# Interface replacements in a nanobody designed against PhnL

The starting design was a 118-residue nanobody that used all three CDRs and part of its framework to sit against a bacterial PhnL family phosphonate transport ATP-binding protein. Every structure and binding effect described here was computed, not measured.

Target sequence: MYRLRVENLSKTFVLHHQHGIRLPVLANASLEVESGECVVLHGHSGSGKSTLLRSLYANYLPDQGHIWVKHNDEWLDIVQAPARDVLAVRRQTIGWVSQFLRVIPRISALEVVMQPLLDLGVSRDVCEDKASMLLTRLNVPERLWNLAPSTFSGGEQQRVNIARGFIVDYPILLLDEPTASLDAKNSAAVVDLILEAKARGAAVVGIFHDESVRNQVADRLHNMATVEAKNDH

Starting design: EVQLVESGGGLVQPGGSLTLSCAASGSIYNFNIMAWYRQAPGKKRELVAGITIDGITVYADSVKGRFTISRDNAKNSVYLQMNSLRAEDTAVYYCAVAEPGSEELGHWGQGTLVTVSS

Predicted structure:
Amino acid sequence: MYRLRVENLSKTFVLHHQHGIRLPVLANASLEVESGECVVLHGHSGSGKSTLLRSLYANYLPDQGHIWVKHNDEWLDIVQAPARDVLAVRRQTIGWVSQFLRVIPRISALEVVMQPLLDLGVSRDVCEDKASMLLTRLNVPERLWNLAPSTFSGGEQQRVNIARGFIVDYPILLLDEPTASLDAKNSAAVVDLILEAKARGAAVVGIFHDESVRNQVADRLHNMATVEAKNDH
Amino acid sequence: EVQLVESGGGLVQPGGSLTLSCAASGSIYNFNIMAWYRQAPGKKRELVAGITIDGITVYADSVKGRFTISRDNAKNSVYLQMNSLRAEDTAVYYCAVAEPGSEELGHWGQGTLVTVSS
């Protein structure tokens, strides 16, 4: 059963300052991801992996193509969907874990992790229990839970970021190098979370440069097509 | 809340090399596009080089083969390696970035002066 279907997606960035310089990044990208499947985007630097992944989270409006997301048991094209529907998809259907935590001053690690589940209207007690369990599994010392992550190491910040990304059982999960700053022990904890999400039926799309992590989570590699440069004229 | 700080400018003889650096500070990471622009006295500001989050690059024709743009996302930084410098490369060089999800260069640094003089 598919949860995500990308059809002929194309994107060119246009730098409008002064001259309208064109940077083609995706040409006719297509991808389908099934429930419980982890697909890893594969290709050289410049192949558009990050742009494709971010398009799936509706960060970019593509020039052409469609992105069909299974949302509340119905297919929704997030390329054409109104902003209200895209926000609903981000709240309950698609989770995003970037390589870096966006730090918000004066917000504790515990509050950072709880926020996505609180936004769904889940009681604070339940959110605290789930957030505490995730922080424990990700080896974040309890002494840090009530501190703002701005004072943490990069690895600690990333483990808070991962906990935030896994507190909601998203049907679709987008992972942008989530273990890049982690040691082997902490990477193994993240691998376990990914495998559990797959077992619950999540469709996972990820970028993983670490071959060991990739081999443990990936069901297949999606090879990115090469995009021609437009400034050769 | 993004602050861009350029460094590495200076005086260099024709044929010489310089490396410009630009570090972004603040709460925003993984910029969609990072770029170098320059402005010579009496001229309009022009693109020198740009690089996307995916590593796709573009160069002005006048610098192709001599300049190389690169970025280090972990350090939130962009670099310009300038080789085989010429007098016409003399300019103030500016770092500019587009936030994630944007194609507009909304943040600019204060600039660093590069002077190529015999």
């Amino acid at each position: 059963m598919y949860r995500l279907r990308v059809e002929n997606l194309s994107k060119t960035f246009v730098l409008h300052h002064q001259h309208g310089i064109r940077l083609p990044v995706l040409a006719n990208a297509s991808l389908e991801v099934e429930s419980g499947e982890c697909v890893v985007l594969h290709g050289h630097s410049g192949s558009g992996k990050s742009t494709l992944l971010r398009s799936l989270y509706a960060n970019y409006l593509p020039d052409q193509g469609h992105i069909w997301v299974k949302h509340n048991d119905e297919w929704l094209d997030i390329v054409q969907a109104p902003a209200r529907d895209v926000l609903a998809v981000r709240r309950q259907t698609i989770g995003w874990v970037s390589q870096f935590l966006r730090v918000i001053p004066r917000i504790s690690a515990l509050e950072v992790v709880m926020q996505p589940l609180l936004d769904l209207g889940v009681s604070r007690d339940v959110c605290e229990d789930k957030a505490s369990m995730l922080l424990t599994r990700l080896n974040v010392p309890e002494r840090l839970w009530n501190l703002a992550p701005s004072t943490f190491s990069g690895g600690e910040q990333q483990r808070v970021n991962i906990a935030r990304g896994f507190i909601v059982d998203y049907p679709i999960l987008l992972l942008d190098e989530p273990t890049a700053s982690l040691d082997a022990k902490n990477s193994a904890a993240v691998v376990d979370l990914i495998l559990e999400a797959k077992a619950r039926g999540a469709a996972v799309v990820g970028i993983f440069h670490d071959e060991s992590v990739r081999n443990q989570v990936a069901d297949r590699l999606h090879n990115m097509a090469t995009v021609e440069a437009k400034n050769d004229h | 809340e993004v602050q861009l700080v350029e460094s590495g400018g200076g005086l260099v003889q024709p044929g010489g090399s310089l490396t410009l650096s630009c570090a972004a500070s603040g709460s925003i990471y993984n910029f969609n596009i990072m770029a170098w622009y320059r402005q010579a006295p009496g001229k309009k500001r022009e693109l020198v080089a740009g690089i996307t989050i995916d590593g796709i690059t573009v160069y002005a024709d006048s610098v192709k083969g001599r300049f190389t743009i690169s970025r280090d996302n972990a350090k939130n930084s962009v670099y310009l390696q300038m080789n085989s410098l010429r007098a016409e490369d003399t300019a103030v060089y500016y770092c500019a970035v587009a936030e994630p999800g944007s194609e507009e260069l909304g943040h600019w640094g204060q600039g660093t002066l590069v002077t190529v003089s015999s």

Numbering is sequential along each chain and follows no antibody scheme. In CDR2, binder Asp54 hydrogen-bonded to the backbone of target Gly46, Lys49, Ser50 and Thr51, where a loop enters a helix. Binder Ile33, Leu47, Ile56, Val58 and Leu105 covered a hydrophobic surface formed by target Phe13, Leu15, Ile21, Leu23 and Val25. CDR1 also reached target Arg54, Tyr60 and Phe100, while CDR3 Glu103 formed a salt bridge with target Lys11.

## Trial 1. p.Asn30Gln/p.Thr52Ser/p.Gly55Glu

Binder Asn30 lay against target Phe100 and made a backbone hydrogen bond to Arg54. Binder Thr52 rested on target Leu23, and binder Gly55 grazed target Ser45 and Gly46. Under these replacements, predicted affinity went up, and the variant became the best design so far.

Gln30 added a hydrogen bond to target Gln99, Glu55 made one to target Ser45, and Ser52 stayed on Leu23. The longer polar side chains may have helped by reaching new partners, although their contributions were not separated.

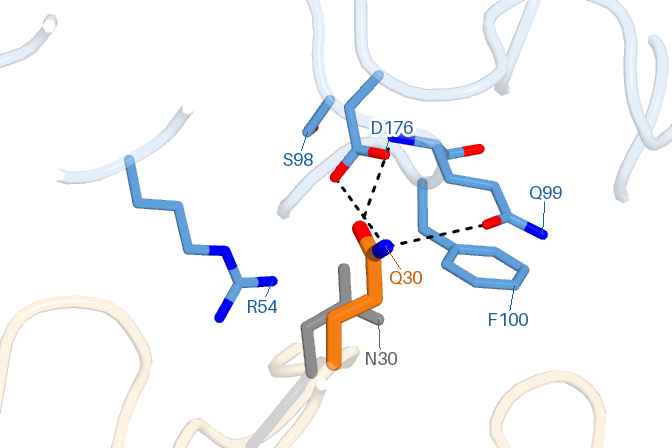
The p.Asn30Gln site, with the old side chain in gray, the new one in orange and target residues, including Arg54, Gln99 and Phe100, in blue. The close-ups each come from a single predicted structure, whose polar contacts are dashed; the text counts only contacts that most of the models share.

## Trial 2. p.Asn32Asp

CDR1 Asn32 sat against target Phe13 and Tyr60, hydrogen-bonding to the latter. Incorporating p.Asn32Asp was predicted to reduce affinity, and it was not kept.

Asp32 retained Tyr60 and formed a salt bridge with target Arg54, but left Phe13, and binder Gln30 lost its backbone bond to Arg54. The charge pair apparently did not repay these losses.

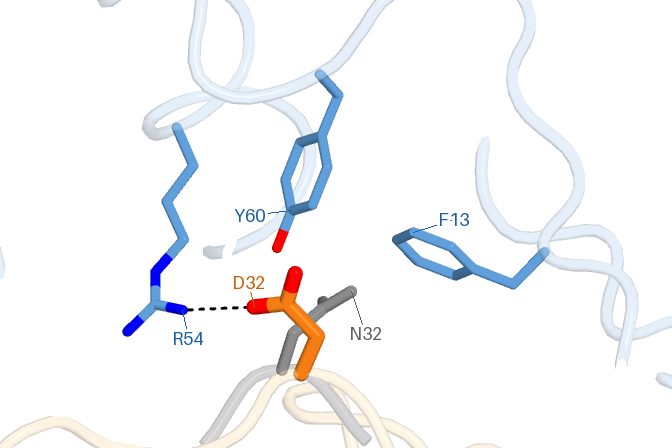
Binder p.Asn32Asp beside target Phe13, Arg54 and Tyr60.

## Trial 3. p.Tyr29Phe/p.Asp54Leu/p.Glu103Arg

Binder Tyr29 touched target Phe100, binder Asp54 held the target's loop-to-helix junction, and binder Glu103 met target Lys11 and Phe13. All told, the variant was predicted to bind far more weakly, and it was discarded.

No reliable binding geometry emerged. A leucine side chain cannot accept hydrogen bonds from backbone amides, and arginine would face a like charge at Lys11, so either could have been responsible.

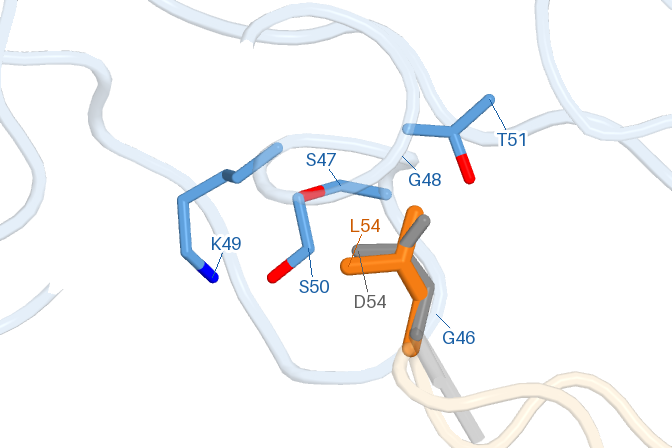
Binder p.Asp54Leu, laid onto the earlier design's pose, with target Gly46 through Thr51.

## Trial 4. p.Pro100Ala/p.Gly101Ala/p.Ser102Ala

These CDR3 residues only skimmed the target around Arg54, Asn59 and Tyr60. Three alanines in the binder were expected to lower affinity and were not carried forward.

Ala100 gained a backbone hydrogen bond to target Tyr60, Ala101 remained marginal, and Ala102 had no lasting partner. Binder Tyr29 left target Phe100. These mixed contact changes did not clearly explain the result.

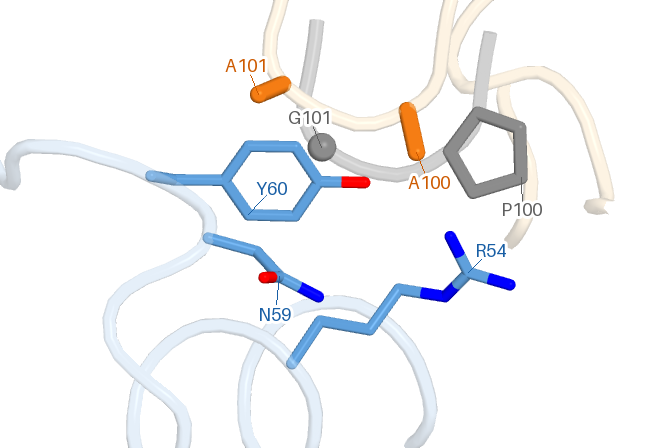
Binder p.Pro100Ala/p.Gly101Ala near target Arg54, Asn59 and Tyr60.

## Trial 5. p.Ile28Tyr/p.Gln30Trp/p.Glu55Tyr

Binder Ile28 touched target Arg102, binder Gln30 engaged target Arg54, Gln99 and Phe100, and binder Glu55 bonded to target Ser45. With these replacements on the binder, predicted binding was sharply down against the best design so far, which stood.

The variant could not be placed with confidence. Three bulky aromatics may have crowded the interface, but none could be blamed individually.

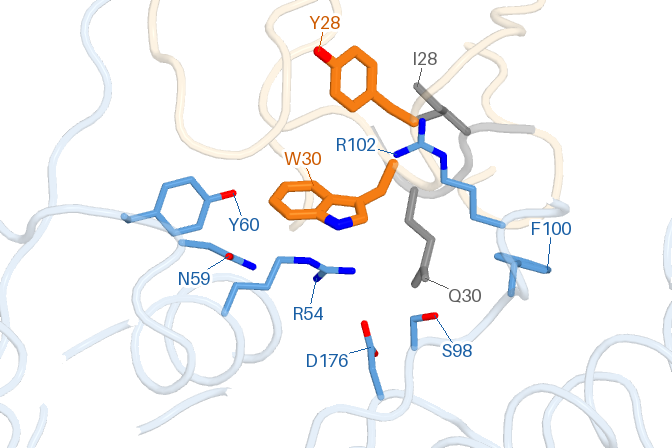
Binder p.Ile28Tyr/p.Gln30Trp with target residues including Arg54, Phe100 and Arg102.

## Trial 6. p.Gln30Asn/p.Leu105Phe

Binder Gln30 hydrogen-bonded to target Arg54 and Gln99, while binder Leu105 now only brushed target Leu15. Introduced into the binder, the pair left predicted affinity about the same and was not adopted.

Asn30 gave up the Gln99 bond, and Phe105 settled against Leu15. Either both changes mattered little or they offset each other.

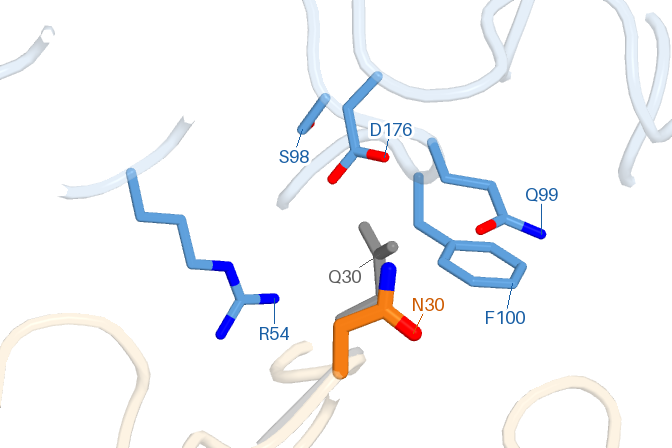
Binder p.Gln30Asn near target Arg54, Gln99 and Phe100.

## Trial 7. p.Ile33Leu

CDR1 Ile33 rested on target Phe13 and Leu15. Under p.Ile33Leu, computed affinity rose, and the replacement was retained.

Leu33 touched the same residues, and binder Tyr37, in the framework, gained a hydrogen bond to the backbone of target His16. Moving the side chain's branch point may have let the nanobody seat better on this hydrophobic surface.

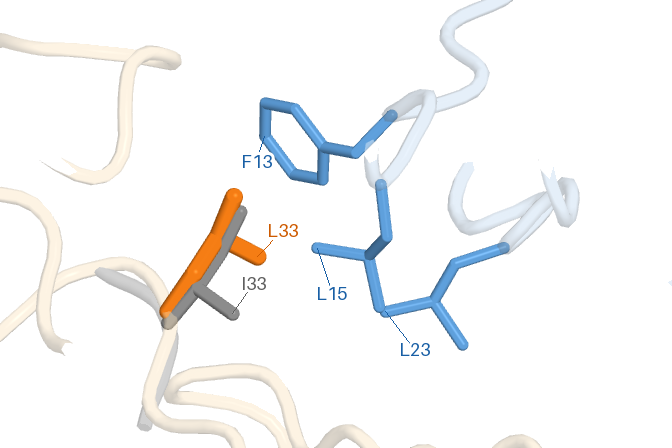
Binder p.Ile33Leu with target Phe13, Leu15 and Leu23.

## Trial 8. p.Asn32Asp

Now next to Leu33, binder Asn32 still contacted target Phe13 and Tyr60. Incorporating p.Asn32Asp again reduced predicted affinity, so asparagine stayed.

Asp32 once more exchanged Phe13 for a salt bridge with target Arg54, while binder Ser27 and Tyr29 lost target Val103 and Phe100, respectively. The repeat suggested that a negative charge here unsettled CDR1 despite the nearby arginine.

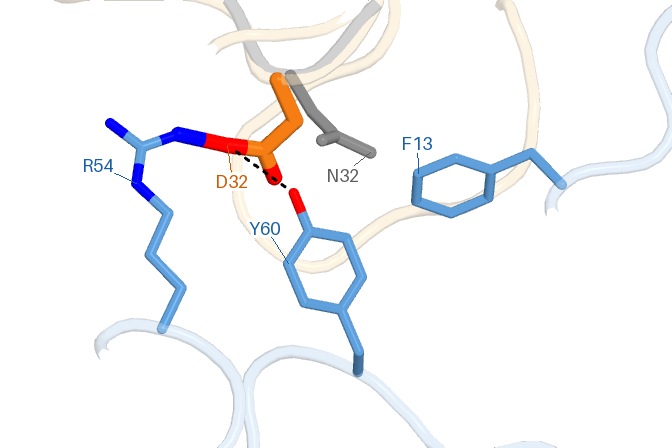
Binder p.Asn32Asp among target Phe13, Arg54 and Tyr60.

## Trial 9. p.Ser52Thr/p.Pro100Asp/p.Glu103Gly

Binder Ser52 grazed target Leu23, the backbone of binder Pro100 bonded to target Tyr60, and binder Glu103 engaged target Lys11 and Phe13. All told, the modelled variant bound much more weakly and was dropped.

Thr52 reached Phe13, but Asp100 made no stable contact and Gly103 only skirted target Val14 through His16. Losing both CDR3 attachments, including the salt bridge, was a plausible cause.

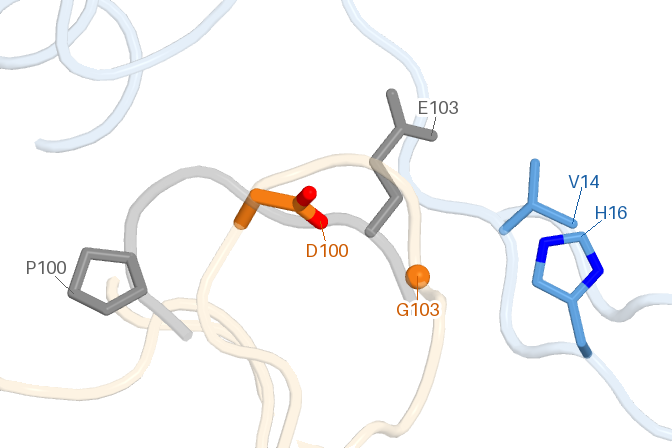
Binder p.Pro100Asp/p.Glu103Gly near target Val14 and His16, with the old binder laid onto the new pose.

## Trial 10. p.Asn32Phe/p.Leu33Ile/p.Ser52Thr

Binder Asn32 and Leu33 together covered target Phe13, Leu15 and Tyr60, and binder Ser52 lay at the edge of target Leu23. These replacements were expected to lower affinity greatly, and none was kept.

No dependable pose was found. Since Ile33 and Thr52 had been compatible with the starting pose, suspicion fell mainly on Phe32, a large ring unable to replace the amide's hydrogen bond.

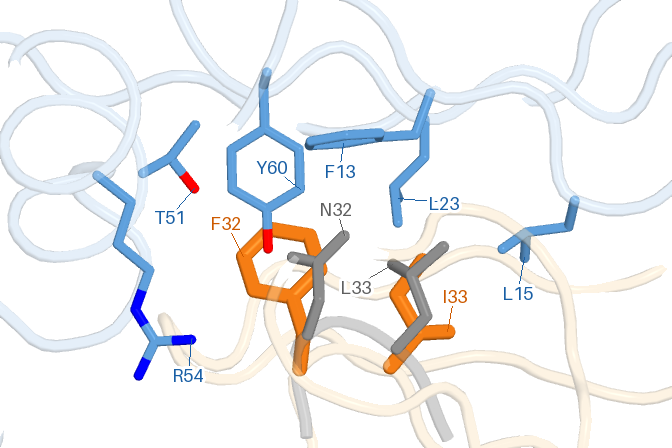
Binder p.Asn32Phe/p.Leu33Ile with target residues including Phe13, Leu15 and Tyr60.

## Trial 11. p.Asn32Met/p.Glu55Gln/p.Ile56Ala

Binder Asn32 and Glu55 hydrogen-bonded to target Tyr60 and Ser45, respectively, and binder Ile56 covered target Leu23, Val25 and Gly46. With these replacements, computed binding was down against the best design so far, which remained in place.

Met32 fitted against target Phe13, Thr51 and Tyr60 without hydrogen bonding, while Gln55 and Ala56 scarcely reached the target. Lost polar bonds and thinner hydrophobic cover could both have contributed.

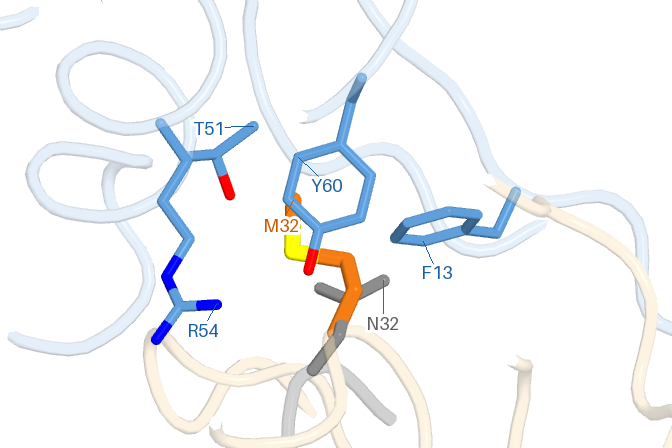
Binder p.Asn32Met with target Phe13, Thr51, Arg54 and Tyr60.

## Trial 12. p.Asn32Gln/p.Val58Ala/p.Glu104Asp

Binder Asn32 contacted target Phe13 and Tyr60, binder Val58 lay on target Ile21 and Leu23, and binder Glu104 had no consistent partner. Introduced together, the replacements gave improved predicted affinity, and all were carried forward.

Gln32 kept both aromatic contacts and hydrogen-bonded to target Thr51 and Arg54. Ala58 preserved the valine's contacts, and Asp104 brushed target His16. The longer amide's reach was a likely explanation, though it was not tested alone.

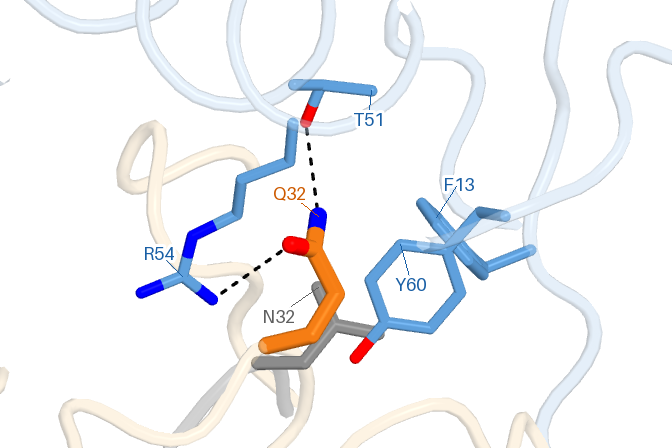
Binder p.Asn32Gln beside target Phe13, Thr51, Arg54 and Tyr60.

## Trial 13. p.Gln32His

Binder Gln32 spanned target Phe13, Tyr60, Thr51 and Arg54. Under p.Gln32His, predicted affinity fell steeply, and glutamine was retained.

His32 kept the aromatic contacts but neither hydrogen bond, and binder Gln30 lost its backbone bond to target Arg54. The rigid ring probably could not position its polar atoms as the flexible amide had.

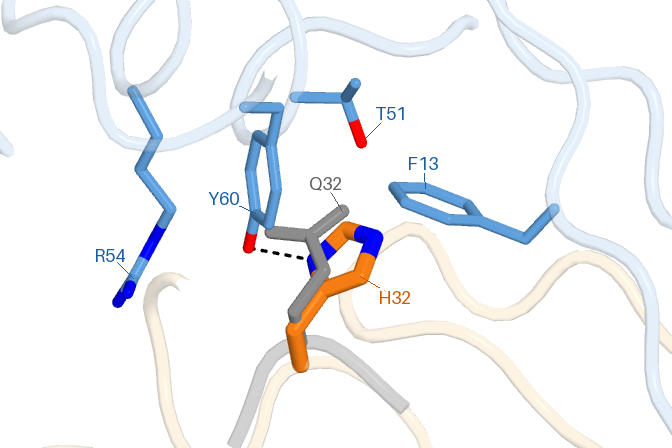
Binder p.Gln32His among target Phe13, Thr51, Arg54 and Tyr60.

## Trial 14. p.Ile28Leu/p.Gly101Met

Binder Ile28 lay against target Phe100 and Leu101, and binder Gly101 only grazed target Asn59 and Tyr60. Incorporating the pair was predicted to boost affinity, and both were kept.

Met101 nestled against target Tyr57, Ala58 and Trp96 and formed a backbone-to-backbone hydrogen bond with Asn59. Leu28 merely brushed target Gln157, while binder Lys64 gained a salt bridge with target Asp232. Methionine covering additional hydrophobic surface was the likelier cause, although the replacements were not separated.

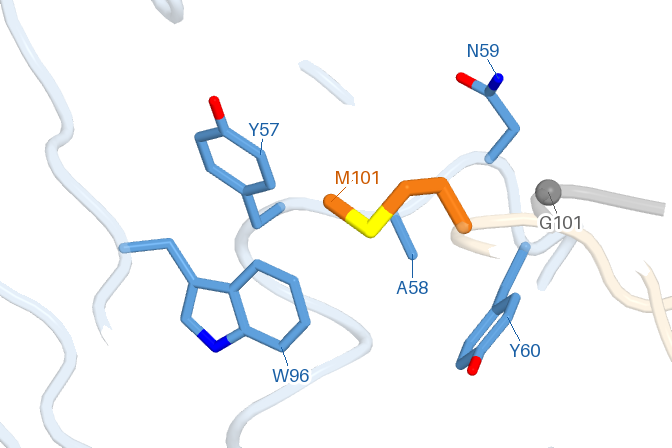
Binder p.Gly101Met with target Tyr57 through Tyr60 and Trp96.

## What the predictions favored

The best design overall came from trial 14 and also carried the replacements of trials 1, 7 and 12. It had a confidently modelled interface and was predicted to bind far better than the start.

Final design: EVQLVESGGGLVQPGGSLTLSCAASGSLYQFQLMAWYRQAPGKKRELVAGISIDEITAYADSVKGRFTISRDNAKNSVYLQMNSLRAEDTAVYYCAVAEPMSEDLGHWGQGTLVTVSS

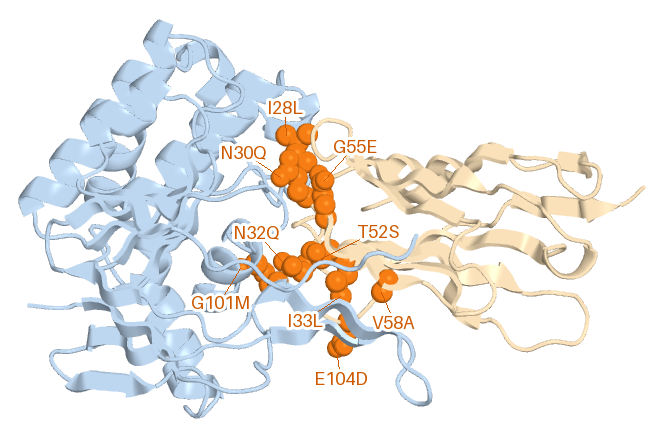
The final complex, with the target in pale blue, the binder in pale orange and side chains that differ from the start as orange spheres.

The predictions favored two acidic anchors on the binder: Asp54 against the target backbone at Lys49 through Thr51, and Glu103 beside target Lys11. Variants lacking either fared far worse, although each carried other replacements. Binder position 32 was best served by a neutral amide, finally glutamine, that could hydrogen-bond while lying against target Phe13 and Tyr60.

Hydrophobic binder residues supplied much of the rest: leucine rather than isoleucine at 33, Leu47, Ile56, Ala58 and Leu105 over the target's strands, and probably Met101 against target Tyr57 and Trp96. The predictions disfavored aspartate or histidine at binder position 32. They also disfavored combinations that put phenylalanine or methionine there, aromatics at 28, 30 and 55, or alanines across 100 to 102.